# A nanobody against a DUF4258 protein, step by step

## The starting interface

The target is a DUF4258 domain-containing protein from Pseudomonadota. Every structure and binding outcome described here is computed, not measured.

Target sequence: MNDANMQRIIRELAQKSENVFFEPHAKKRMRQRNITPTQVYACLRKGVIDEPAHENIRGNWKCTLRHQHAGDLVRLTAVIEKDENGDWIAVVTVF

Starting nanobody: EVQLVESGGGLVQPGGSLRLSCAASGSISDDYNMAWYRQAPGKGRELVAGIAEFGLANYADSVKGRFTISRDNAKNTLYLQMNSLRPEDTAVYYCAFFYYDSAYGTRYSYWGQGTLVTVSS

Co-folded model of the target and the binder:
């Protein structure tokens, strides 16, 4: 999977809010850094690849995205997950 | 282990309103998203509106401005307020419940039986 294709897929999935899930560590980092869910969805929908896409140990594609909005830089790590009902996004961490 | 019961469907004239409800029961955790889908006869199932755990909602272009999705987390209940109904809104409306179990990296999907909405021309 290349970066352009991964960015396109993440943007498509994130248009449907029901496709995005937050791991507990991501929620904790959001509280610590005062990052809102709205900022995370903006990063998924409008952000650019910050670290190249690669497969994780489980064989799922992972990348880092960044987005700057109103002077705030948000960086996050997302994984594209798959099951019998389709694809979704797990937000693993926020920087 | 999640059961969904939709209600509120029925027959309505064009321009009318309906409010759909979907009550979720069973083993419900805090980390779930919900959505309304619909399926007209001879067509595929399409997303109507979704709502995330944090309350962020999204809508299909065809219903934007007319329908409002909401959730009551205390009751584990999903709502769809449908205003300015049109004949093309006629479909079976399905509640969907999406739970993410981060311990196993697994998403579970649950679907209701559907509630029929008929908008007579």

Residues are numbered sequentially along each chain, not by an antibody scheme.

The nanobody sits over the target's Lys16–Glu18 loop and the strand that follows. Asn33 in CDR1 hydrogen-bonds to the backbone there, while framework Leu47 rests against the loop. CDR2 reaches the target's helical Lys27, Pro37 and Tyr41, and CDR3 covers its Phe21 and Trp88.

Each step mutates the best design so far, called the parent. Mutated residues always belong to the nanobody, and their contact partners to the target.

## The three CDRs and their partners

Step 1 combines Asp31Asn, Leu56Ile and Gly105Tyr. Asp31 forms a salt bridge with Lys27, Leu56 lies against Tyr41, and Gly105 grazes Glu81 and Trp88. Scored against the target, the variant shows a predicted gain in affinity and becomes the parent. Asn31 hydrogen-bonds to Lys27, and Tyr105 reaches Arg58. Ile56 touches both Pro37 and Tyr41, and its backbone bonds to Ser17. Broader packing may explain the gain, but no single mutation can be credited.

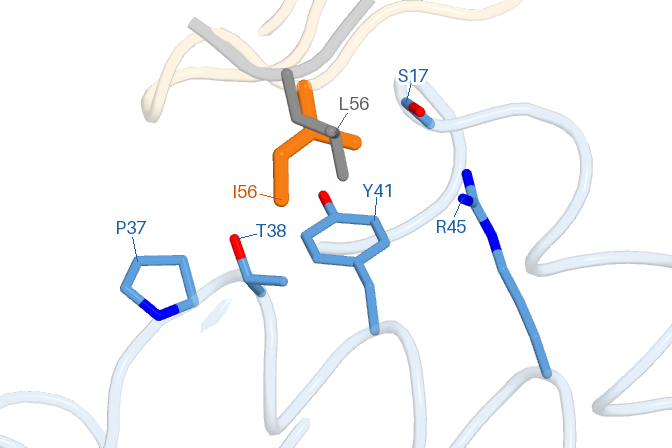
Leu56Ile near the target's Ser17, Pro37 and Tyr41, with the old side chain gray, the new one orange and target residues blue. Each close-up shows one of several predicted models, with close polar atoms joined by dashes; some don't hold up in repeat predictions, and the text doesn't count them.

Step 2 tries Asn33Asp, Gly50Tyr and Tyr100Phe. Asn33 bonds to the backbone of Glu18 and Val20, and Gly50 just reaches Glu18. Tyr100 lies against Phe21 and Trp88 and hydrogen-bonds to Glu23. The predicted effect is much weaker binding, so the parent stays. No reliable pose emerges. Possibly aspartate cannot replace the amide as a hydrogen-bond donor, or tyrosine lacks room at position 50.

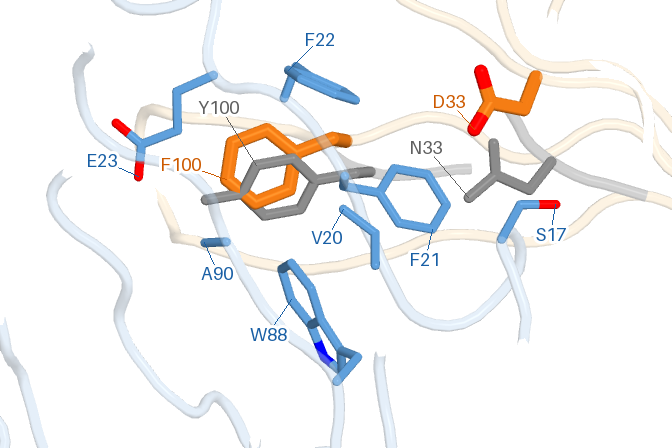
Tyr100Phe and Asn33Asp, with the target's Ser17, Val20, Phe21, Glu23 and Trp88.

Step 3 is Ala52Asp, at a CDR2 residue resting on Ser17. Following this mutation, the target is expected to be bound better than by the parent, and the variant takes its place. Asp52 keeps the Ser17 contact and hydrogen-bonds to Tyr41, whose hydroxyl is a natural partner for a short carboxylate. Nearby, Asn33 gains a bond to the Ser17 backbone and Asn58 trades one there for a bond to Glu18, while Asn31 loses its bond to Lys27. The benefit probably combines the new link with a better fit around the loop.

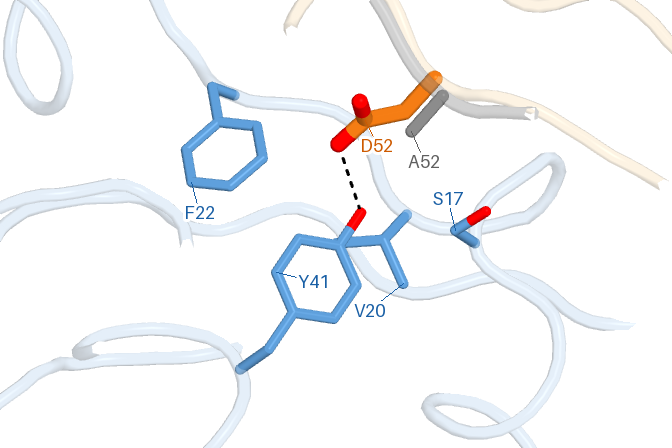
Ala52Asp among the target's Ser17, Val20, Phe22 and Tyr41.

Step 4, Asn33Tyr, replaces the amide that now bonds to the backbone of Ser17, Glu18 and Val20. Scoring suggests far poorer predicted binding, and the mutation is dropped. Tyr33 touches Ser17, Glu18 and Phe21 but makes none of those bonds, and Ala35, Leu47 and Asp52 lose contacts with the loop. New polar contacts elsewhere do not compensate. Exposed backbone seems to need a compact polar partner here.

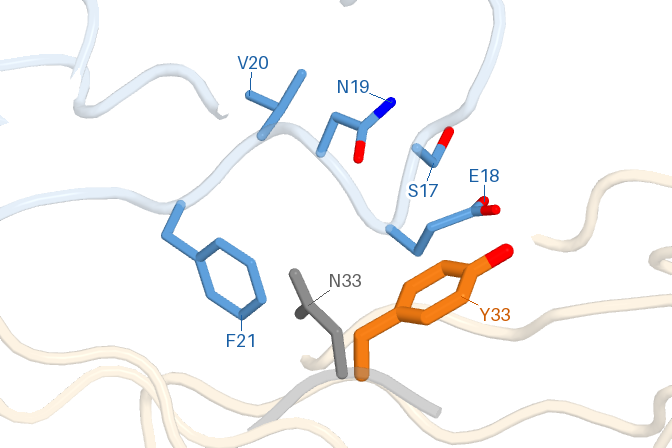
Asn33Tyr beside the target's Ser17 to Phe21.

Step 5 joins Asn31Asp, Phe54Pro and Thr106Pro. Asn31 and Thr106 only brush Lys27 and Trp88 respectively, whereas Phe54 nestles against Phe22, Lys27 and Pro37. In the model, the set appears to impair binding severely, and it is discarded. The complex has no dependable pose. Since the starting design accommodates Asp31, likelier causes are the missing ring or prolines constraining the loops.

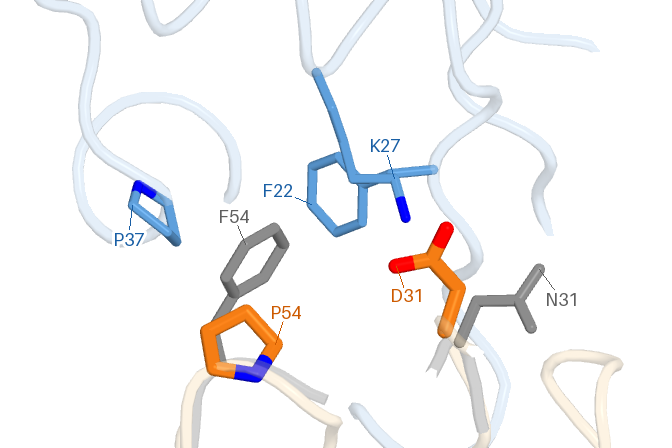
Phe54Pro and Asn31Asp laid onto the parent's pose, near the target's Phe22, Lys27 and Pro37.

## CDR3 and the target's strands and loops

Step 6 is Tyr99Gln, at a residue that hardly meets Phe21. The variant scores with essentially no change in predicted affinity, so the parent remains. Gln99 has no lasting target contact. Asn31 gains a bond to the Phe22 backbone, and Tyr100 leaves Ala90. The old ring probably contributes little to the interface.

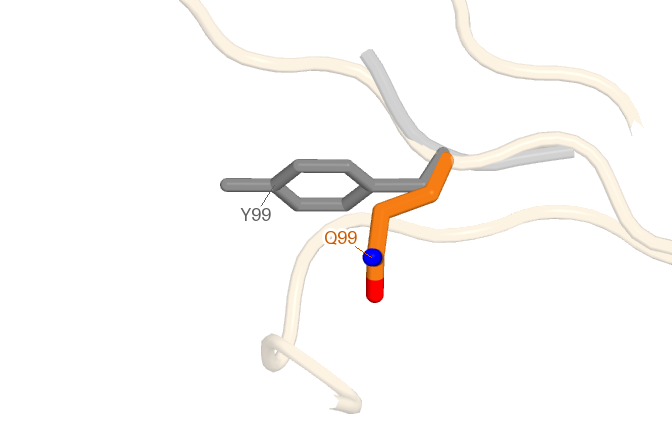
Tyr99Gln, with no target residue close enough to draw.

Step 7, Ser102Gly, removes a small side chain that touches Glu23. The likely effect, as modelled, is neither stronger nor weaker binding, and the parent is kept. Gly102 makes no persistent contact, which suggests that the serine's is dispensable.

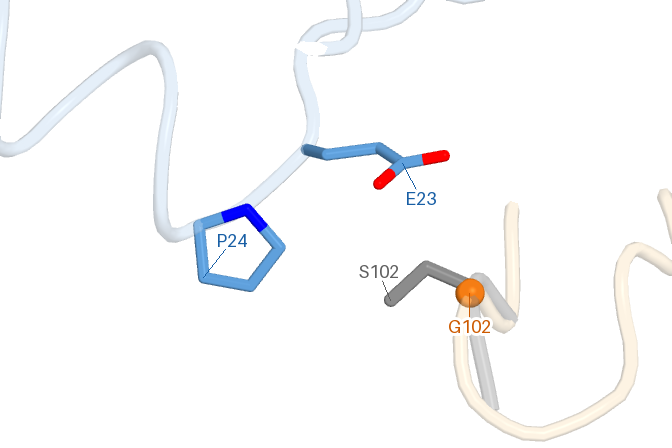
Ser102Gly near the target's Glu23 and Pro24.

Step 8 is Ser109Arg, where the serine now only skims Asn85. The target is expected to be bound about as well as by the parent, which stays. Arg109 lies along Asn85 and hydrogen-bonds to it. A bond at the rim may gain little because it competes with water and restrains a flexible side chain.

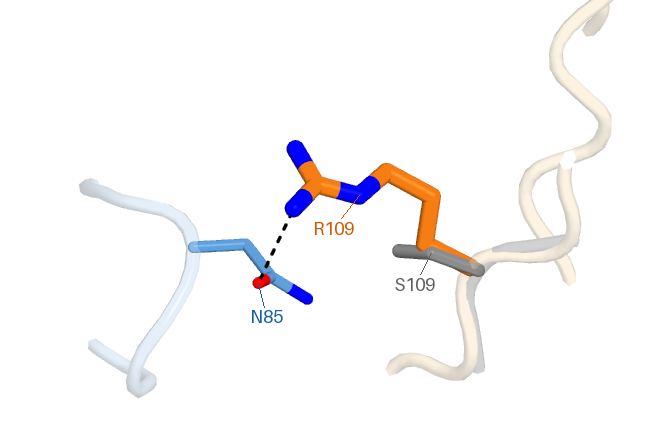
Ser109Arg beside the target's Asn85.

Step 9 combines Tyr100Phe, Ser102Thr and Ser109Lys. Tyr100 covers Phe21, Trp88 and Ala90 and bonds to Glu23, while the serines touch Glu23 and, faintly, Asn85. Scoring suggests roughly unchanged predicted binding, so nothing is carried forward. Phe100 still covers Phe21 and Trp88, Thr102 meets Pro24, and Lys109 meets Asn85. The hydroxyl at position 100 looks optional, although Tyr105 now bonds to Glu23 and may be standing in for it.

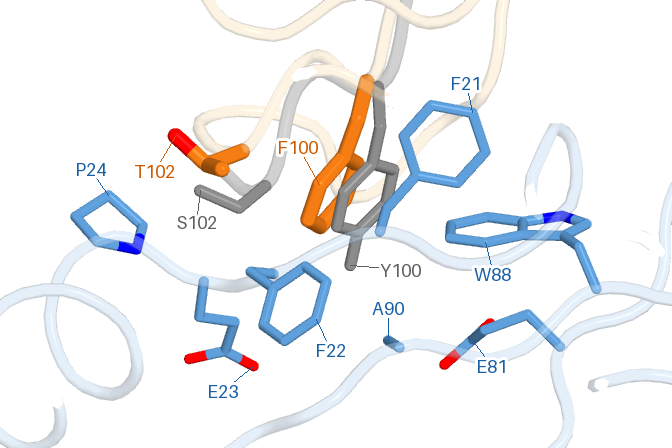
Tyr100Phe and Ser102Thr, with the target's Phe21, Glu23, Pro24 and Trp88.

Step 10, Tyr99Asn, again replaces the ring at the fringe of Phe21. It appears to have little effect on computed binding and is not kept. Like glutamine, asparagine finds no stable partner, and Asn31 and Tyr100 change contacts just as in step 6. This supports a peripheral role for position 99.

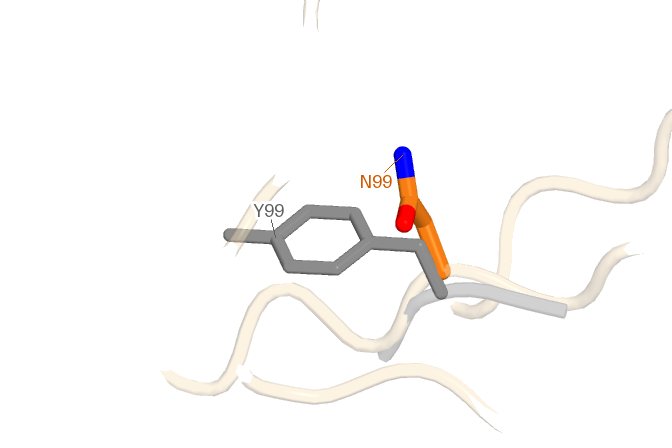
Tyr99Asn, with no target residue within drawing range.

## CDR2 and the surrounding contacts

Step 11 brings together Asp52Asn, Asn58Asp and Tyr105Gly. Asp52 bonds to Tyr41, Asn58 bonds to Ser17 and Glu18, and Tyr105 leans on Arg58. Scored against the target, this variant shows a large predicted loss in affinity and is set aside. Asn52 keeps the Tyr41 bond, but Asp58 no longer bonds to Glu18, and Gly105 gives up Arg58. Asn33 and Ala35 also lose contact with Glu18. Repulsion between Asp58 and Glu18 is plausible, though the mutations cannot be separated.

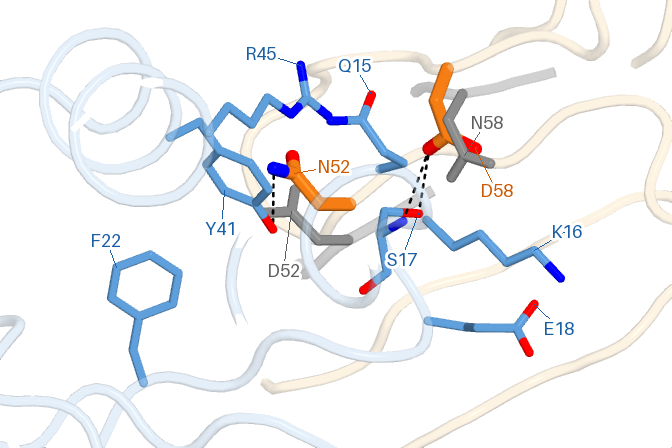
Asn58Asp and Asp52Asn, with the target's Lys16, Ser17, Glu18 and Tyr41.

Step 12 tries Phe54Pro, Ile56Phe and Tyr100Trp. Phe54 sits against Phe22, Lys27 and Pro37, Ile56 against Ser17, Pro37 and Tyr41, and Tyr100 against Phe21, Trp88 and Ala90. The predicted effect is that binding gets much weaker, leaving the parent in place. Phe56 extends to Thr38 and Arg45, and Trp100 keeps the aromatic packing but not the Glu23 bond. Pro54 loses Lys27, and Asn58 loses Gln15 and its Glu18 bond. The proline or the larger rings may disturb the fit despite the wider reach.

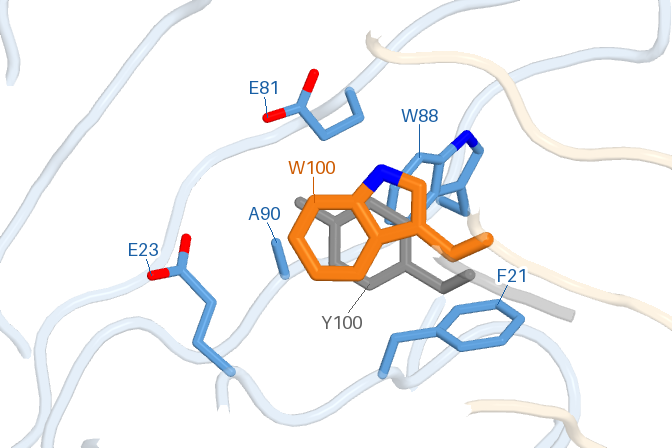
Tyr100Trp among the target's Phe21, Glu23, Trp88 and Ala90.

Step 13 combines Asn33Gln, Glu53Asp and Phe54Gly. Asn33 holds the backbone of Ser17, Glu18 and Val20, Glu53 forms a salt bridge with Lys27, and Phe54 covers Phe22, Lys27 and Pro37. The target is expected to be bound far worse than by the parent, which is retained. Of the backbone bonds, Gln33 keeps only the one to Val20, and neither Asp53 nor Gly54 holds a contact. Length probably matters as well as chemistry: glutamine may overshoot where aspartate falls short. The lost ring could also account for the decline.

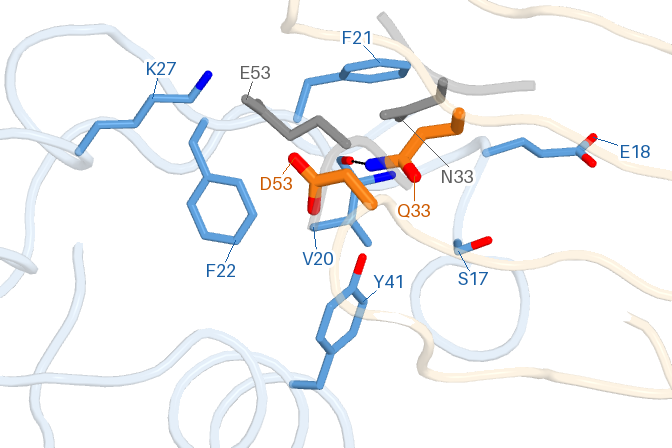
Asn33Gln and Glu53Asp, with the target's Ser17, Glu18, Val20 and Lys27.

## Around Glu23, Trp88 and Tyr41

Step 14 is Ser102Leu, enlarging the residue next to Glu23. Scoring suggests much the same predicted binding, and the parent stays. Leu102 touches both Glu23 and Pro24. With glycine and threonine also tolerated, this spot is probably too exposed for packing to matter much.

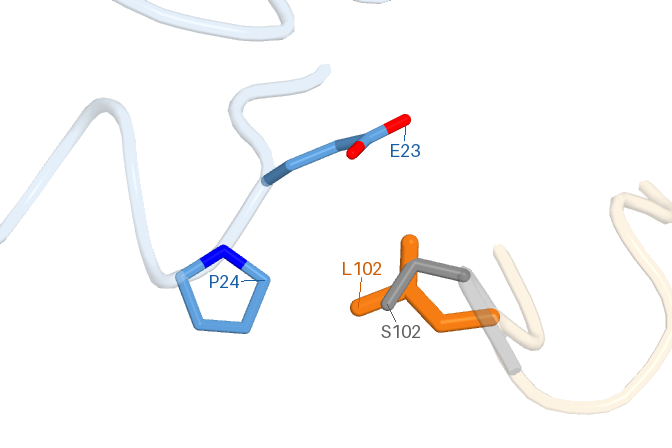
Ser102Leu beside the target's Glu23 and Pro24.

Step 15 joins Asn31Thr, Glu53Asp and Arg107Glu. Asn31 is marginally in touch with Lys27, and Glu53 pairs with that lysine. Arg107 lies across Phe21 and Trp88, bonds to Asn19 and forms a salt bridge with Asp83. The set appears to impair modelled binding greatly and is dropped. No trustworthy pose is found. Placing a negative charge near Asp83 while shortening the partner of Lys27 could break both salt bridges.

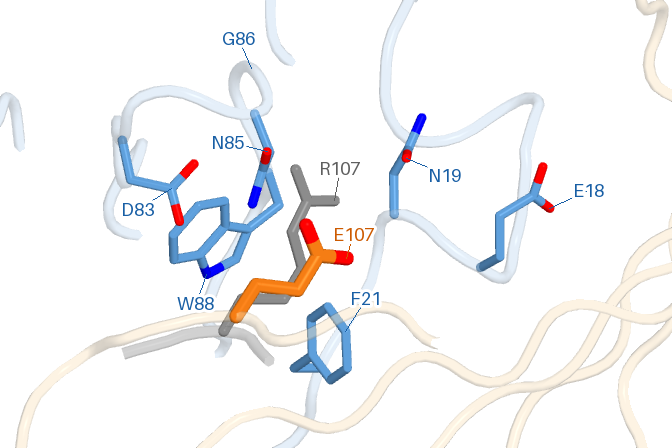
Arg107Glu near the target's Asn19, Phe21, Asp83 and Trp88.

Step 16, Asp52Leu, changes the residue that touches Ser17 and hydrogen-bonds to Tyr41. The variant scores with a large loss in predicted affinity, so Asp52 is kept. Leu52 touches both residues but cannot make the bond, and Asn33 and Ala35 lose their hold on Glu18. Alanine also lacks that bond and costs less, so leucine's nonpolar bulk probably disturbs the neighboring loop as well.

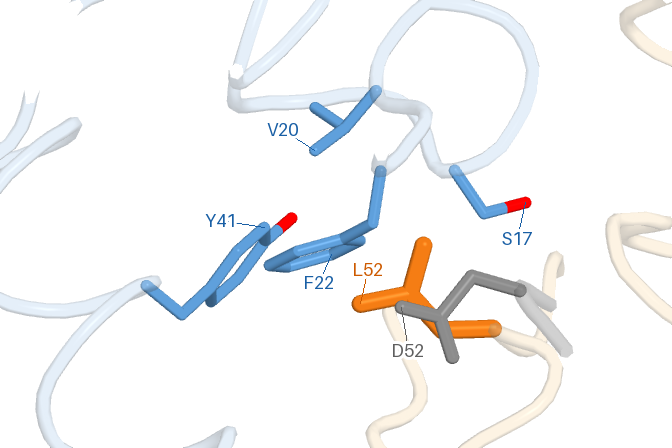
Asp52Leu among the target's Ser17, Val20, Phe22 and Tyr41.

Step 17 combines Gly50Tyr, Phe54Ala and Tyr100Ile. Gly50 lies just within reach of Ser17 and Glu18, while Phe54 covers Phe22, Lys27 and Pro37, and Tyr100 covers Phe21, Trp88 and Ala90. The likely effect, by prediction, is far weaker binding, and the parent stands. The model settles on no convincing pose. Removing both rings may strip away essential packing, and Tyr50 may crowd the loop.

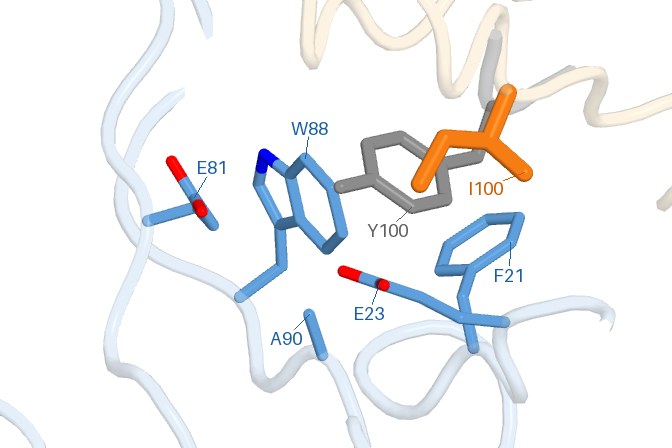
Tyr100Ile near the target's Phe21, Glu23, Trp88 and Ala90.

## What this target wants

The best design is the parent from step 3, carrying Asp31Asn, Ala52Asp, Leu56Ile and Gly105Tyr. Its predicted binding is far better than that of the starting nanobody, and its interface is modelled with confidence.

Final nanobody: EVQLVESGGGLVQPGGSLRLSCAASGSISDNYNMAWYRQAPGKGRELVAGIDEFGIANYADSVKGRFTISRDNAKNTLYLQMNSLRPEDTAVYYCAFFYYDSAYYTRYSYWGQGTLVTVSS

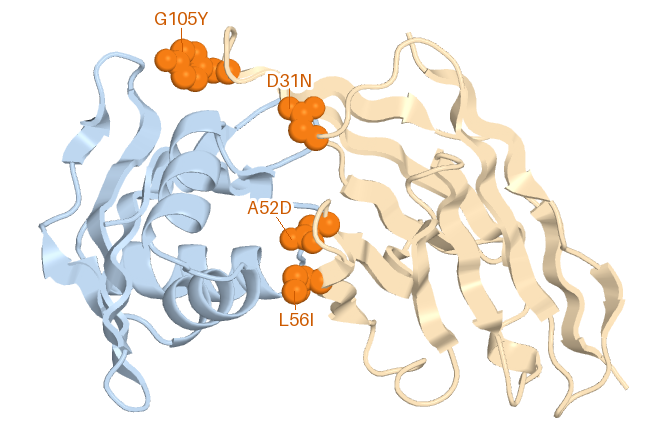
The final complex, with the target pale blue, the nanobody pale orange and side chains that differ from the start as orange spheres.

The predictions favor short polar side chains around the target's Ser17–Val20 segment. The clearest evidence is for the nanobody's Asn33, which bonds to that backbone, and Asp52, which bonds to the target's Tyr41. Bulky replacements at either position fare badly on their own.

Combined mutations give less certain support to the rest. They favor Asn58 beside the target's Glu18, Phe54 and Ile56 over its Pro37 patch, Tyr105 near its Arg58, and tyrosine or phenylalanine at position 100 against its Phe21 and Trp88. They also favor long charged side chains, Glu53 and Arg107, reaching the target's Lys27 and Asp83.

The nanobody's positions 99, 102 and 109 tolerate the changes tried but offer no predicted gain. The predictions argue against bulk at position 50, losing the ring at 54, and acids at 58 or 107 facing the target's own acids. Above all, they favor preserving the hydrogen bonds around the target's Ser17 and Glu18 over adding contacts at the rim.